# Designing a Binder for a Bacillaceae Restriction Endonuclease

Our target was a restriction endonuclease from Bacillaceae.

Target sequence: MGTCELSEREEVEPTVHHLLPKEMGGTFGATANLCIPCHKQIHALYKNAEIAARLTTIPELKEDAQLFRFIKWIRKQPPTKLIKIKKSNDRKRKR

Starting binder: MSLKEIIELALKLAGEASEEYAEDLEAAIERESPNEFMTVLMEFLQEYPDGGEDEEEEEFYQEYWSIFNELMNNDEFFDALERE

Structure prediction before any mutation:
Amino acid sequence: MGTCELSEREEVEPTVHHLLPKEMGGTFGATANLCIPCHKQIHALYKNAEIAARLTTIPELKEDAQLFRFIKWIRKQPPTKLIKIKKSNDRKRKR
Amino acid sequence: MSLKEIIELALKLAGEASEEYAEDLEAAIERESPNEFMTVLMEFLQEYPDGGEDEEEEEFYQEYWSIFNELMNNDEFFDALERE
């Protein structure tokens, strides 16, 4: 458990985000610990090339208009609720 | 897309993934809780932490994230989230 550097929520499961994506040459560069929702949201919104072009620091990520709204919402969410629901859910994608 | 259309599409996509998600979204609508609605959408998205296993599943995943983001960027809906 740790603190998300984007949402600043505490007691979340941290994931390692390379600020410059590894595919863009960031393998040995700076990283940030992000909760799962924040990490997934960055990659849901932006391809690696765009991240490398303009979103390579935490301040840049926080200032992004779409991430700003998401962060405002996710900071109000209990960290354990989202994590527990994921692990205990019997939901499956049906296709 | 209107807010009504976005919500109807979310229900359709959730039902394709799981009846439980569709029922949870309908409950959020009945309770008039935008926060609960978005929580259910995020719960679904967290079950796929590394995206889809193939191109078809990835396309579905991206479509679902698009709905989440359209709601987040809808001023009426976001204002409702902030009030709650």

Everything here, contacts and outcomes alike, was computed from predicted structures and scored at the binding interface; nothing was measured.

## Helix 4 and the edge of helix 3

Round 1 was one mutation, N73M, near the end of the binder's helix 4. I'd flag N73M as predicted to be indistinguishable from the working design, which stayed as it was. N73 had hydrogen-bonded to the target's Q66. M73 instead lay against Q66 and R69, and its backbone hydrogen-bonded to R69. Perhaps the new packing made up for the lost polar contact.

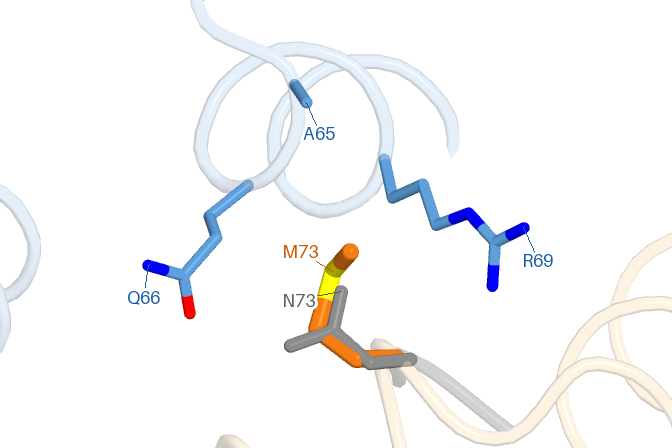
N73M in close-up, with the old side chain gray, the new one orange, and target residues A65, Q66 and R69 blue. Each close-up shows one of several predicted models, with close polar atoms joined by dashes; the description keeps to bonds found in a majority of the models.

Round 2 was T39S, in the binder's helix 3. With T39S, the binder was predicted to bind the target just as before, and we didn't carry it forward. T39 had packed against the target's K81; S39 made only faint contact with W73, Q77, K81 and L82. The binder's F78 also lost its contact with K72. The two side chains are both small and carry a hydroxyl, which may be why so little changed.

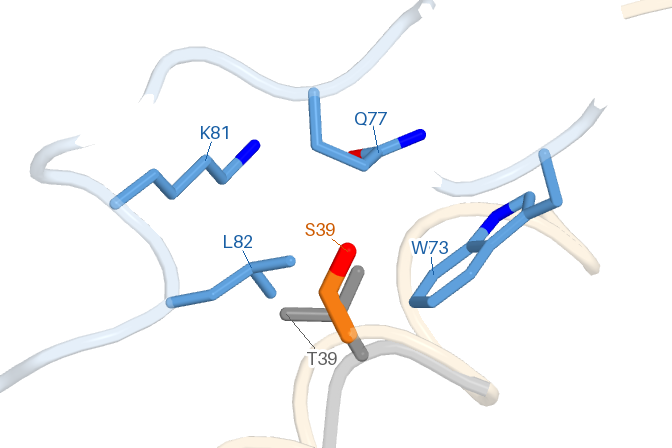
T39S in close-up, with target residues W73, Q77, K81 and L82.

Round 3 was F60W, in helix 4. One would expect the F60W variant, on the prediction, to bind as tightly as the working design, which we kept. F60 had no steady partner on the target, and W60 only grazed K94 and R95. One large aromatic had replaced another, probably with little at stake.

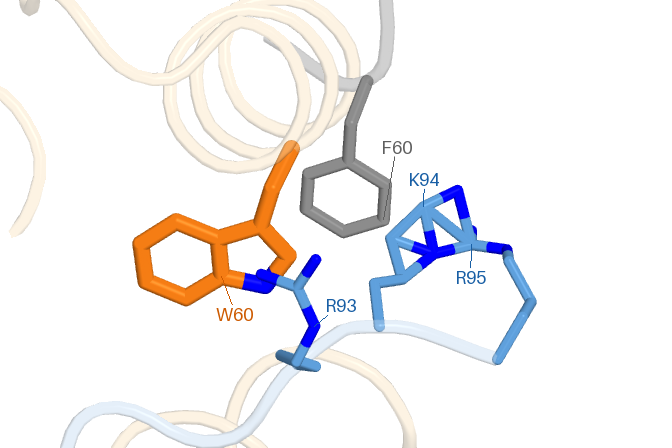
F60W in close-up, with target residues R93, K94 and R95.

## The helix 3 face

Round 4 combined Q46Y in helix 3, E56Q and F60M in helix 4, and F78Q in helix 5. I'd flag this set as predicted to be looser than the working design, so it was dropped. Q46 had packed on the target's L82 and hydrogen-bonded to its backbone. Y46 actually reached more: it packed on K40 and L82 and hydrogen-bonded to Q41 and to the backbone of P37. But the whole pose shifted. The binder's F68 lost W73, N69 lost Q41 and L45, and Q78 kept R69 but not K72. Neither position 56 nor 60 had a steady contact before or after. The losses elsewhere may have outweighed the tyrosine's gains, though we can't say which mutation caused them.

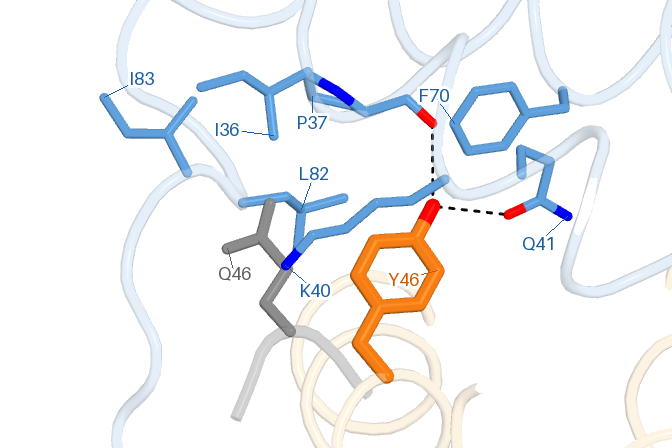
Q46Y in close-up, with target residues I36, P37, K40, Q41, F70, L82 and I83.

Round 5 paired Q46L with N73M. With Q46L and N73M, the binder was predicted to bind the target more avidly, and the pair became the working design. L46 gave up the hydrogen bond to L82's backbone but packed on P37, K40 and L82. M73 sat against Q66 and R69, as it had in round 1, and the binder's E82 gained a salt bridge with K76. N73M had made no difference alone, so leucine's greasy fit beside P37 and L82 may have helped, but Q46L was never tried by itself.

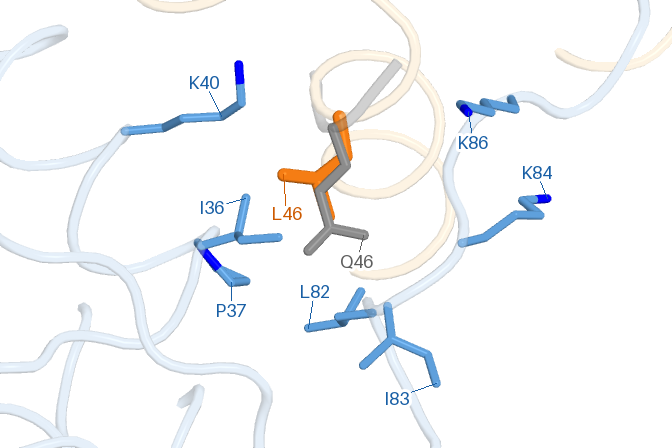
Q46L in close-up, with target residues I36, P37, K40, L82, I83, K84 and K86.

Round 6 brought T39S and E43Q in helix 3, G52S in the loop after it, and Y64M in helix 4. One would expect this variant, as modelled, to bind more tightly than the working design, and all four mutations were carried forward. S39 now hydrogen-bonded to the target's Q77, where T39 had made only faint contacts. Position 43 still just brushed L82, and positions 52 and 64 touched nothing steadily. Elsewhere, the backbone of G15 gained a hydrogen bond to K94, while Y48's to K40 and E82's salt bridge with K76 were lost. The new serine contact may have contributed, but the four were never separated.

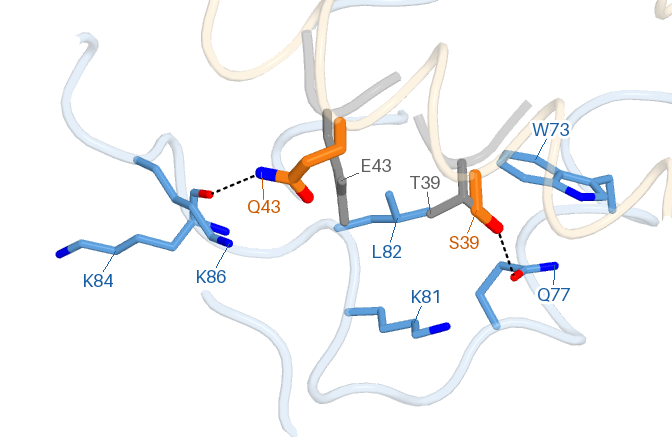
T39S and E43Q in close-up, with target residues W73, Q77, K81, L82, K84 and K86.

Round 7 combined E16V in helix 1, L46E in helix 3, Y61F in helix 4 and F78L in helix 5. I'd flag this set as predicted to be far looser than the working design, which stood. Before the change, E16 had held a salt bridge with the target's R95, L46 had packed on P37, K40 and L82, Y61 had grazed K40, and F78 had packed on R69 and K72. Afterwards the model couldn't place the binder reliably, so there were no new contacts to read. A charged glutamate suits the greasy surface of P37 and L82 poorly, which may be part of it, but four changes came at once.

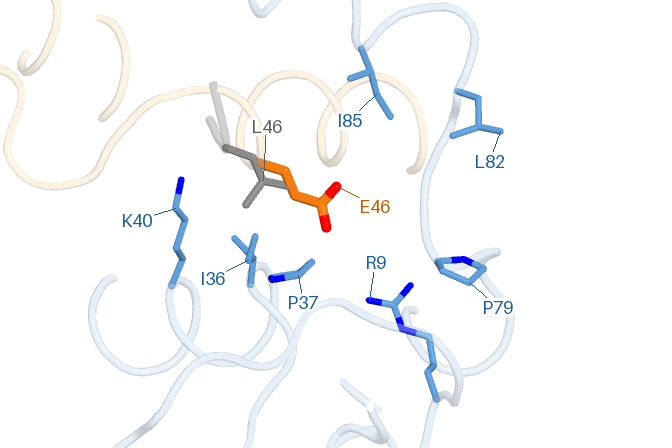
L46E in close-up, with target residues R9, I36, P37, K40, P79, L82 and I85.

## The target's basic tail

Round 8 was E20A, in helix 2. With E20A, the binder was predicted to bind the target just as before, and the working design was unchanged. E20 had packed on the target's R91, whereas A20 only brushed D90. G15's backbone bond to K94 and E16's packing on R95 also went. Perhaps no single contact with this tail carried much weight.

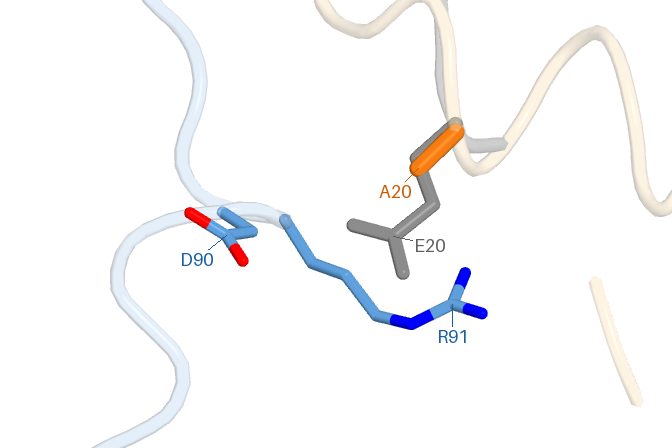
E20A in close-up, with target residues D90 and R91.

Round 9 joined E19Q in helix 2 with Y61E in helix 4. One would expect this variant, on the prediction, to bind as tightly as the working design, which we kept. E19 had formed a salt bridge with the target's K94; Q19, without the charge, held nothing steadily. Y61's faint contact with K40 vanished too. Meanwhile E16 swapped its salt bridge with R95 for one with R93 and paired backbone to backbone with K94, and F60 packed on R93. Those new contacts may have covered the loss.

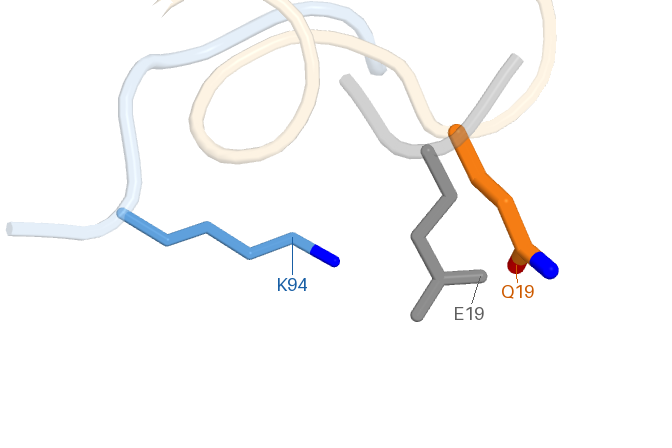
E19Q in close-up, with target residue K94.

## Helix 3 again, and the K40–A44 patch

Round 10 was L45I, in the binder's helix 3. I'd flag L45I as predicted to be tighter than the working design, and it was carried forward. The contacts don't explain this. Neither leucine nor isoleucine steadily touched the target, and contacts were lost elsewhere: the backbones of G15 and A17 let go of K94, and M42 let go of F70.

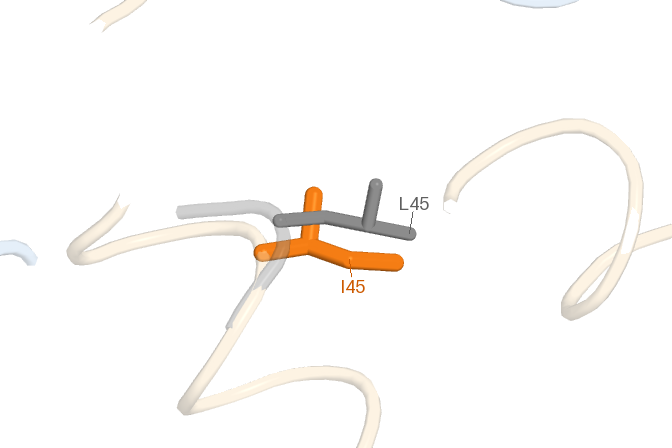
L45I in close-up; no target residue is close enough to be drawn.

Round 11 was W65Q, in helix 4. With W65Q, the binder was predicted to bind the target less avidly, and the mutation was dropped. W65 had packed across the target's K40, Q41 and A44. Q65 hydrogen-bonded to Q41 and still packed on A44, but lost K40. M42 regained F70 and E57 formed a salt bridge with K87, yet neither rescued it. The likely cause is the loss of a broad aromatic surface.

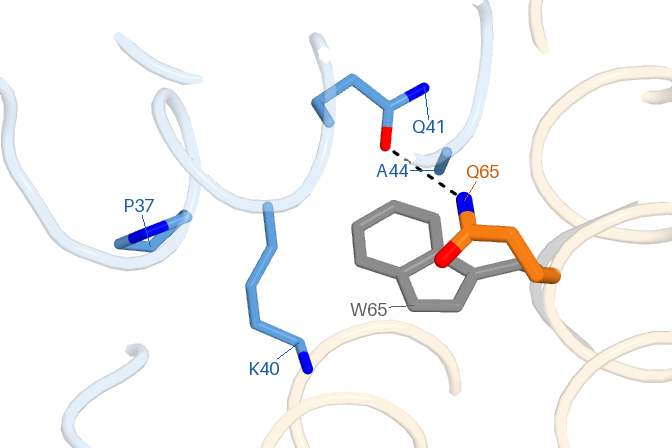
W65Q in close-up, with target residues P37, K40, Q41 and A44.

Round 12 tried W65Q again, now with N74D in the loop after helix 4. One would expect this pair, as computed, to bind more weakly than the working design, which stayed put. Q65 made the same contacts as in round 11, and position 74 merely grazed R69 before and after. M42 picked up F70 and F68 picked up Q41, while E57 lost its salt bridge with K92. Since W65Q had already fallen short alone, the missing tryptophan probably accounts for much of this.

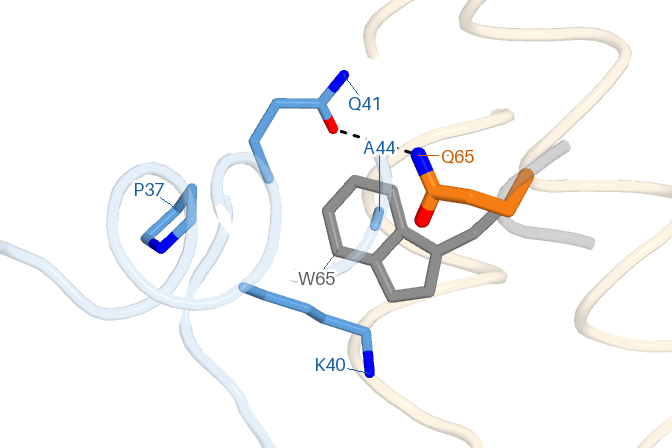
W65Q, from the round with N74D, in close-up with target residues P37, K40, Q41 and A44.

## Back to the basic tail

Round 13 was E56K, in helix 4. I'd flag E56K as predicted to be indistinguishable from the working design, which we kept. E56 had formed a salt bridge with R95, the target's last residue; K56 had no steady contact, and E57 lost its salt bridge with K92. On charge alone we'd have expected a cost, so those bridges may have contributed little.

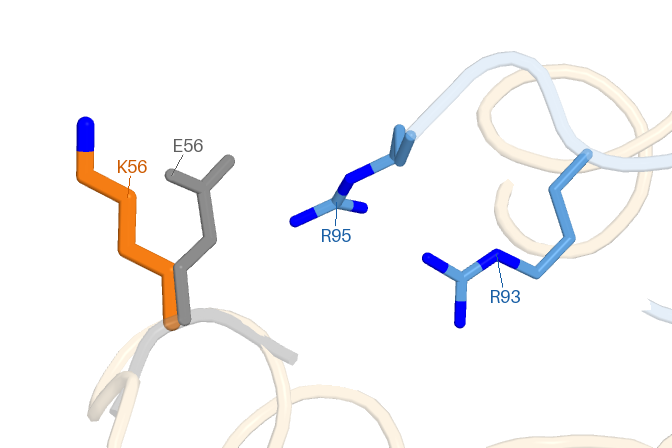
E56K in close-up, with target residues R93 and R95.

Round 14 was S18V, in the loop between helices 1 and 2. With S18V, the binder was predicted to bind the target just as before, and the working design stood. S18 had touched nothing steadily, while V18 packed on the target's R91 and the binder's P49 packed on K92. A small greasy side chain probably gains little from a charged arginine.

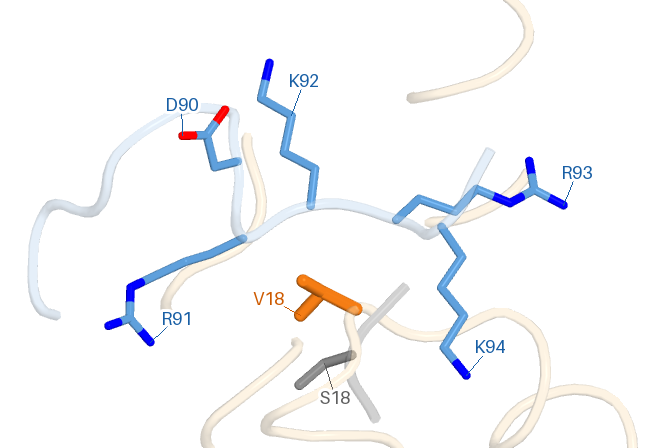
S18V in close-up, with target residues D90, R91, K92, R93 and K94.

## Around W73 and R69

Round 15 was M42N, in helix 3. One would expect the M42N variant, on the prediction, to bind far more weakly than the working design, so it went no further. M42 had packed on the target's W73 and L82; N42 kept W73 but lost L82, and E57 lost K92. Asparagine is shorter and polar, which probably suits this greasy spot badly.

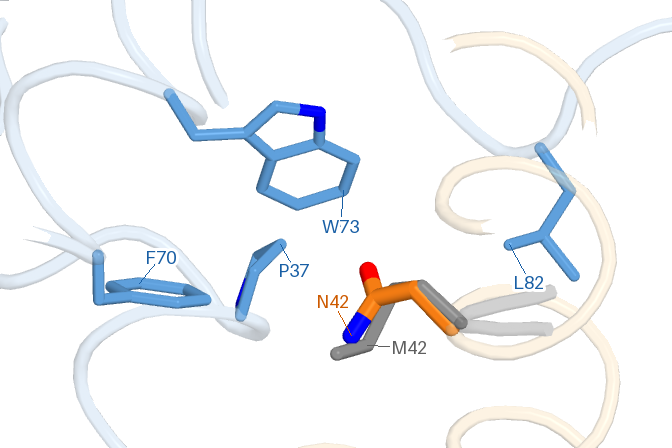
M42N in close-up, with target residues P37, F70, W73 and L82.

Round 16 was M72W, in helix 4. I'd flag M72W as predicted to be far looser than the working design, which we kept. W72 held the same partners as M72: packing on R69, F70 and W73, and a backbone hydrogen bond to R69. The damage showed around it. S39 lost Q77, M42 traded W73 for P37, and E57 lost K92. Tryptophan's extra bulk may have pushed neighbors out of place.

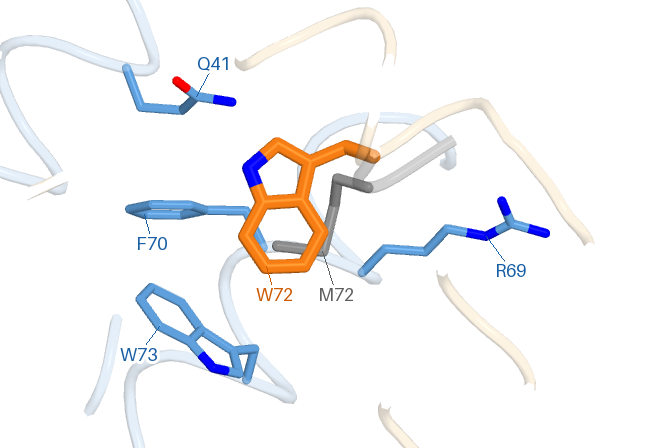
M72W in close-up, with target residues Q41, R69, F70 and W73.

Round 17 was D75G, in helix 5. With D75G, the binder was predicted to bind the target less avidly, and the working design stayed. D75 had formed a salt bridge with the target's R69, which G75 only grazed. E57 also lost K92, and F78 lost K72. Losing the negative charge opposite R69 is the likeliest reason.

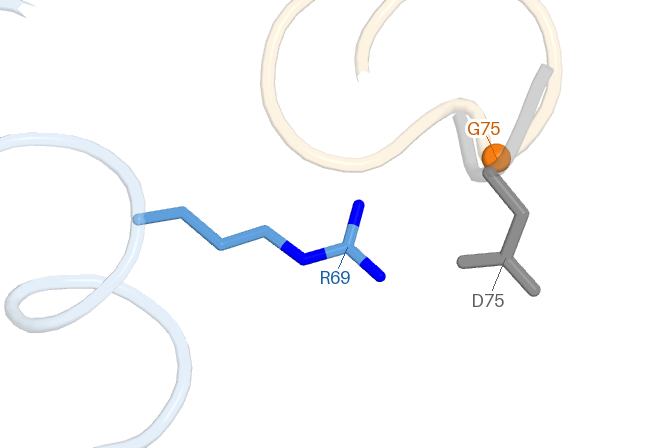
D75G in close-up, with target residue R69.

## The finished design

The best design overall was the one set in round 10, carrying T39S, E43Q, L45I, Q46L, G52S, Y64M and N73M. It was predicted to bind far better than the starting binder.

Final binder: MSLKEIIELALKLAGEASEEYAEDLEAAIERESPNEFMSVLMQFILEYPDGSEDEEEEEFYQEMWSIFNELMMNDEFFDALERE

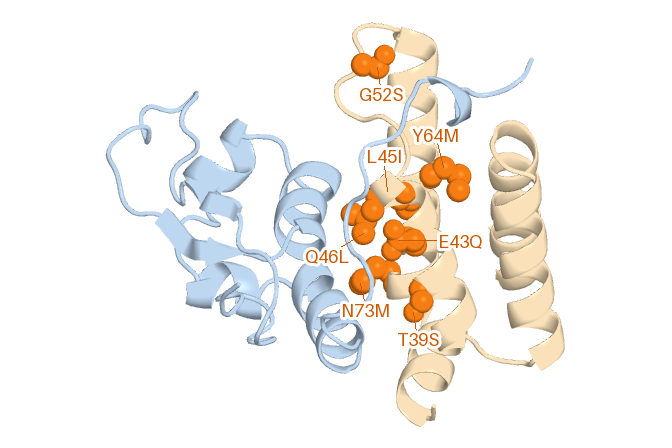
The whole final complex, target pale blue and binder pale orange, with the side chains that differ from the start as orange spheres.

## What this target wants from a binder

The predictions favor a greasy center around the target's P37, F70, W73 and L82. Binder positions 42 and 72 want methionine there: asparagine at 42 and tryptophan at 72 both cost a great deal, so fit matters as well as greasiness. Leucine looks good at 46, more tentatively, because every change there came with others.

Position 65 wants tryptophan, spread over K40, Q41 and A44; glutamine fell short both times. Position 75 wants its aspartate, facing R69.

The target's basic tail, R91 to R95, invites acids, and the final design meets it with E16, E47, E56 and E57. Still, E20A and E56K each made no predicted difference alone, nor did E19Q alongside Y61E, so single acids there look replaceable. Whether several could go at once is untested.

Some positions were forgiving: 39 took threonine or serine, 60 phenylalanine or tryptophan, and 73 asparagine or methionine, with no predicted change when swapped alone. Isoleucine at 45 was favored for reasons the contacts don't show.

What to avoid, on these predictions, is a polar side chain at 42 or 65, extra bulk at 72, or the loss of the acid at 75. A charge at 46 is also suspect, though it was only tried in company.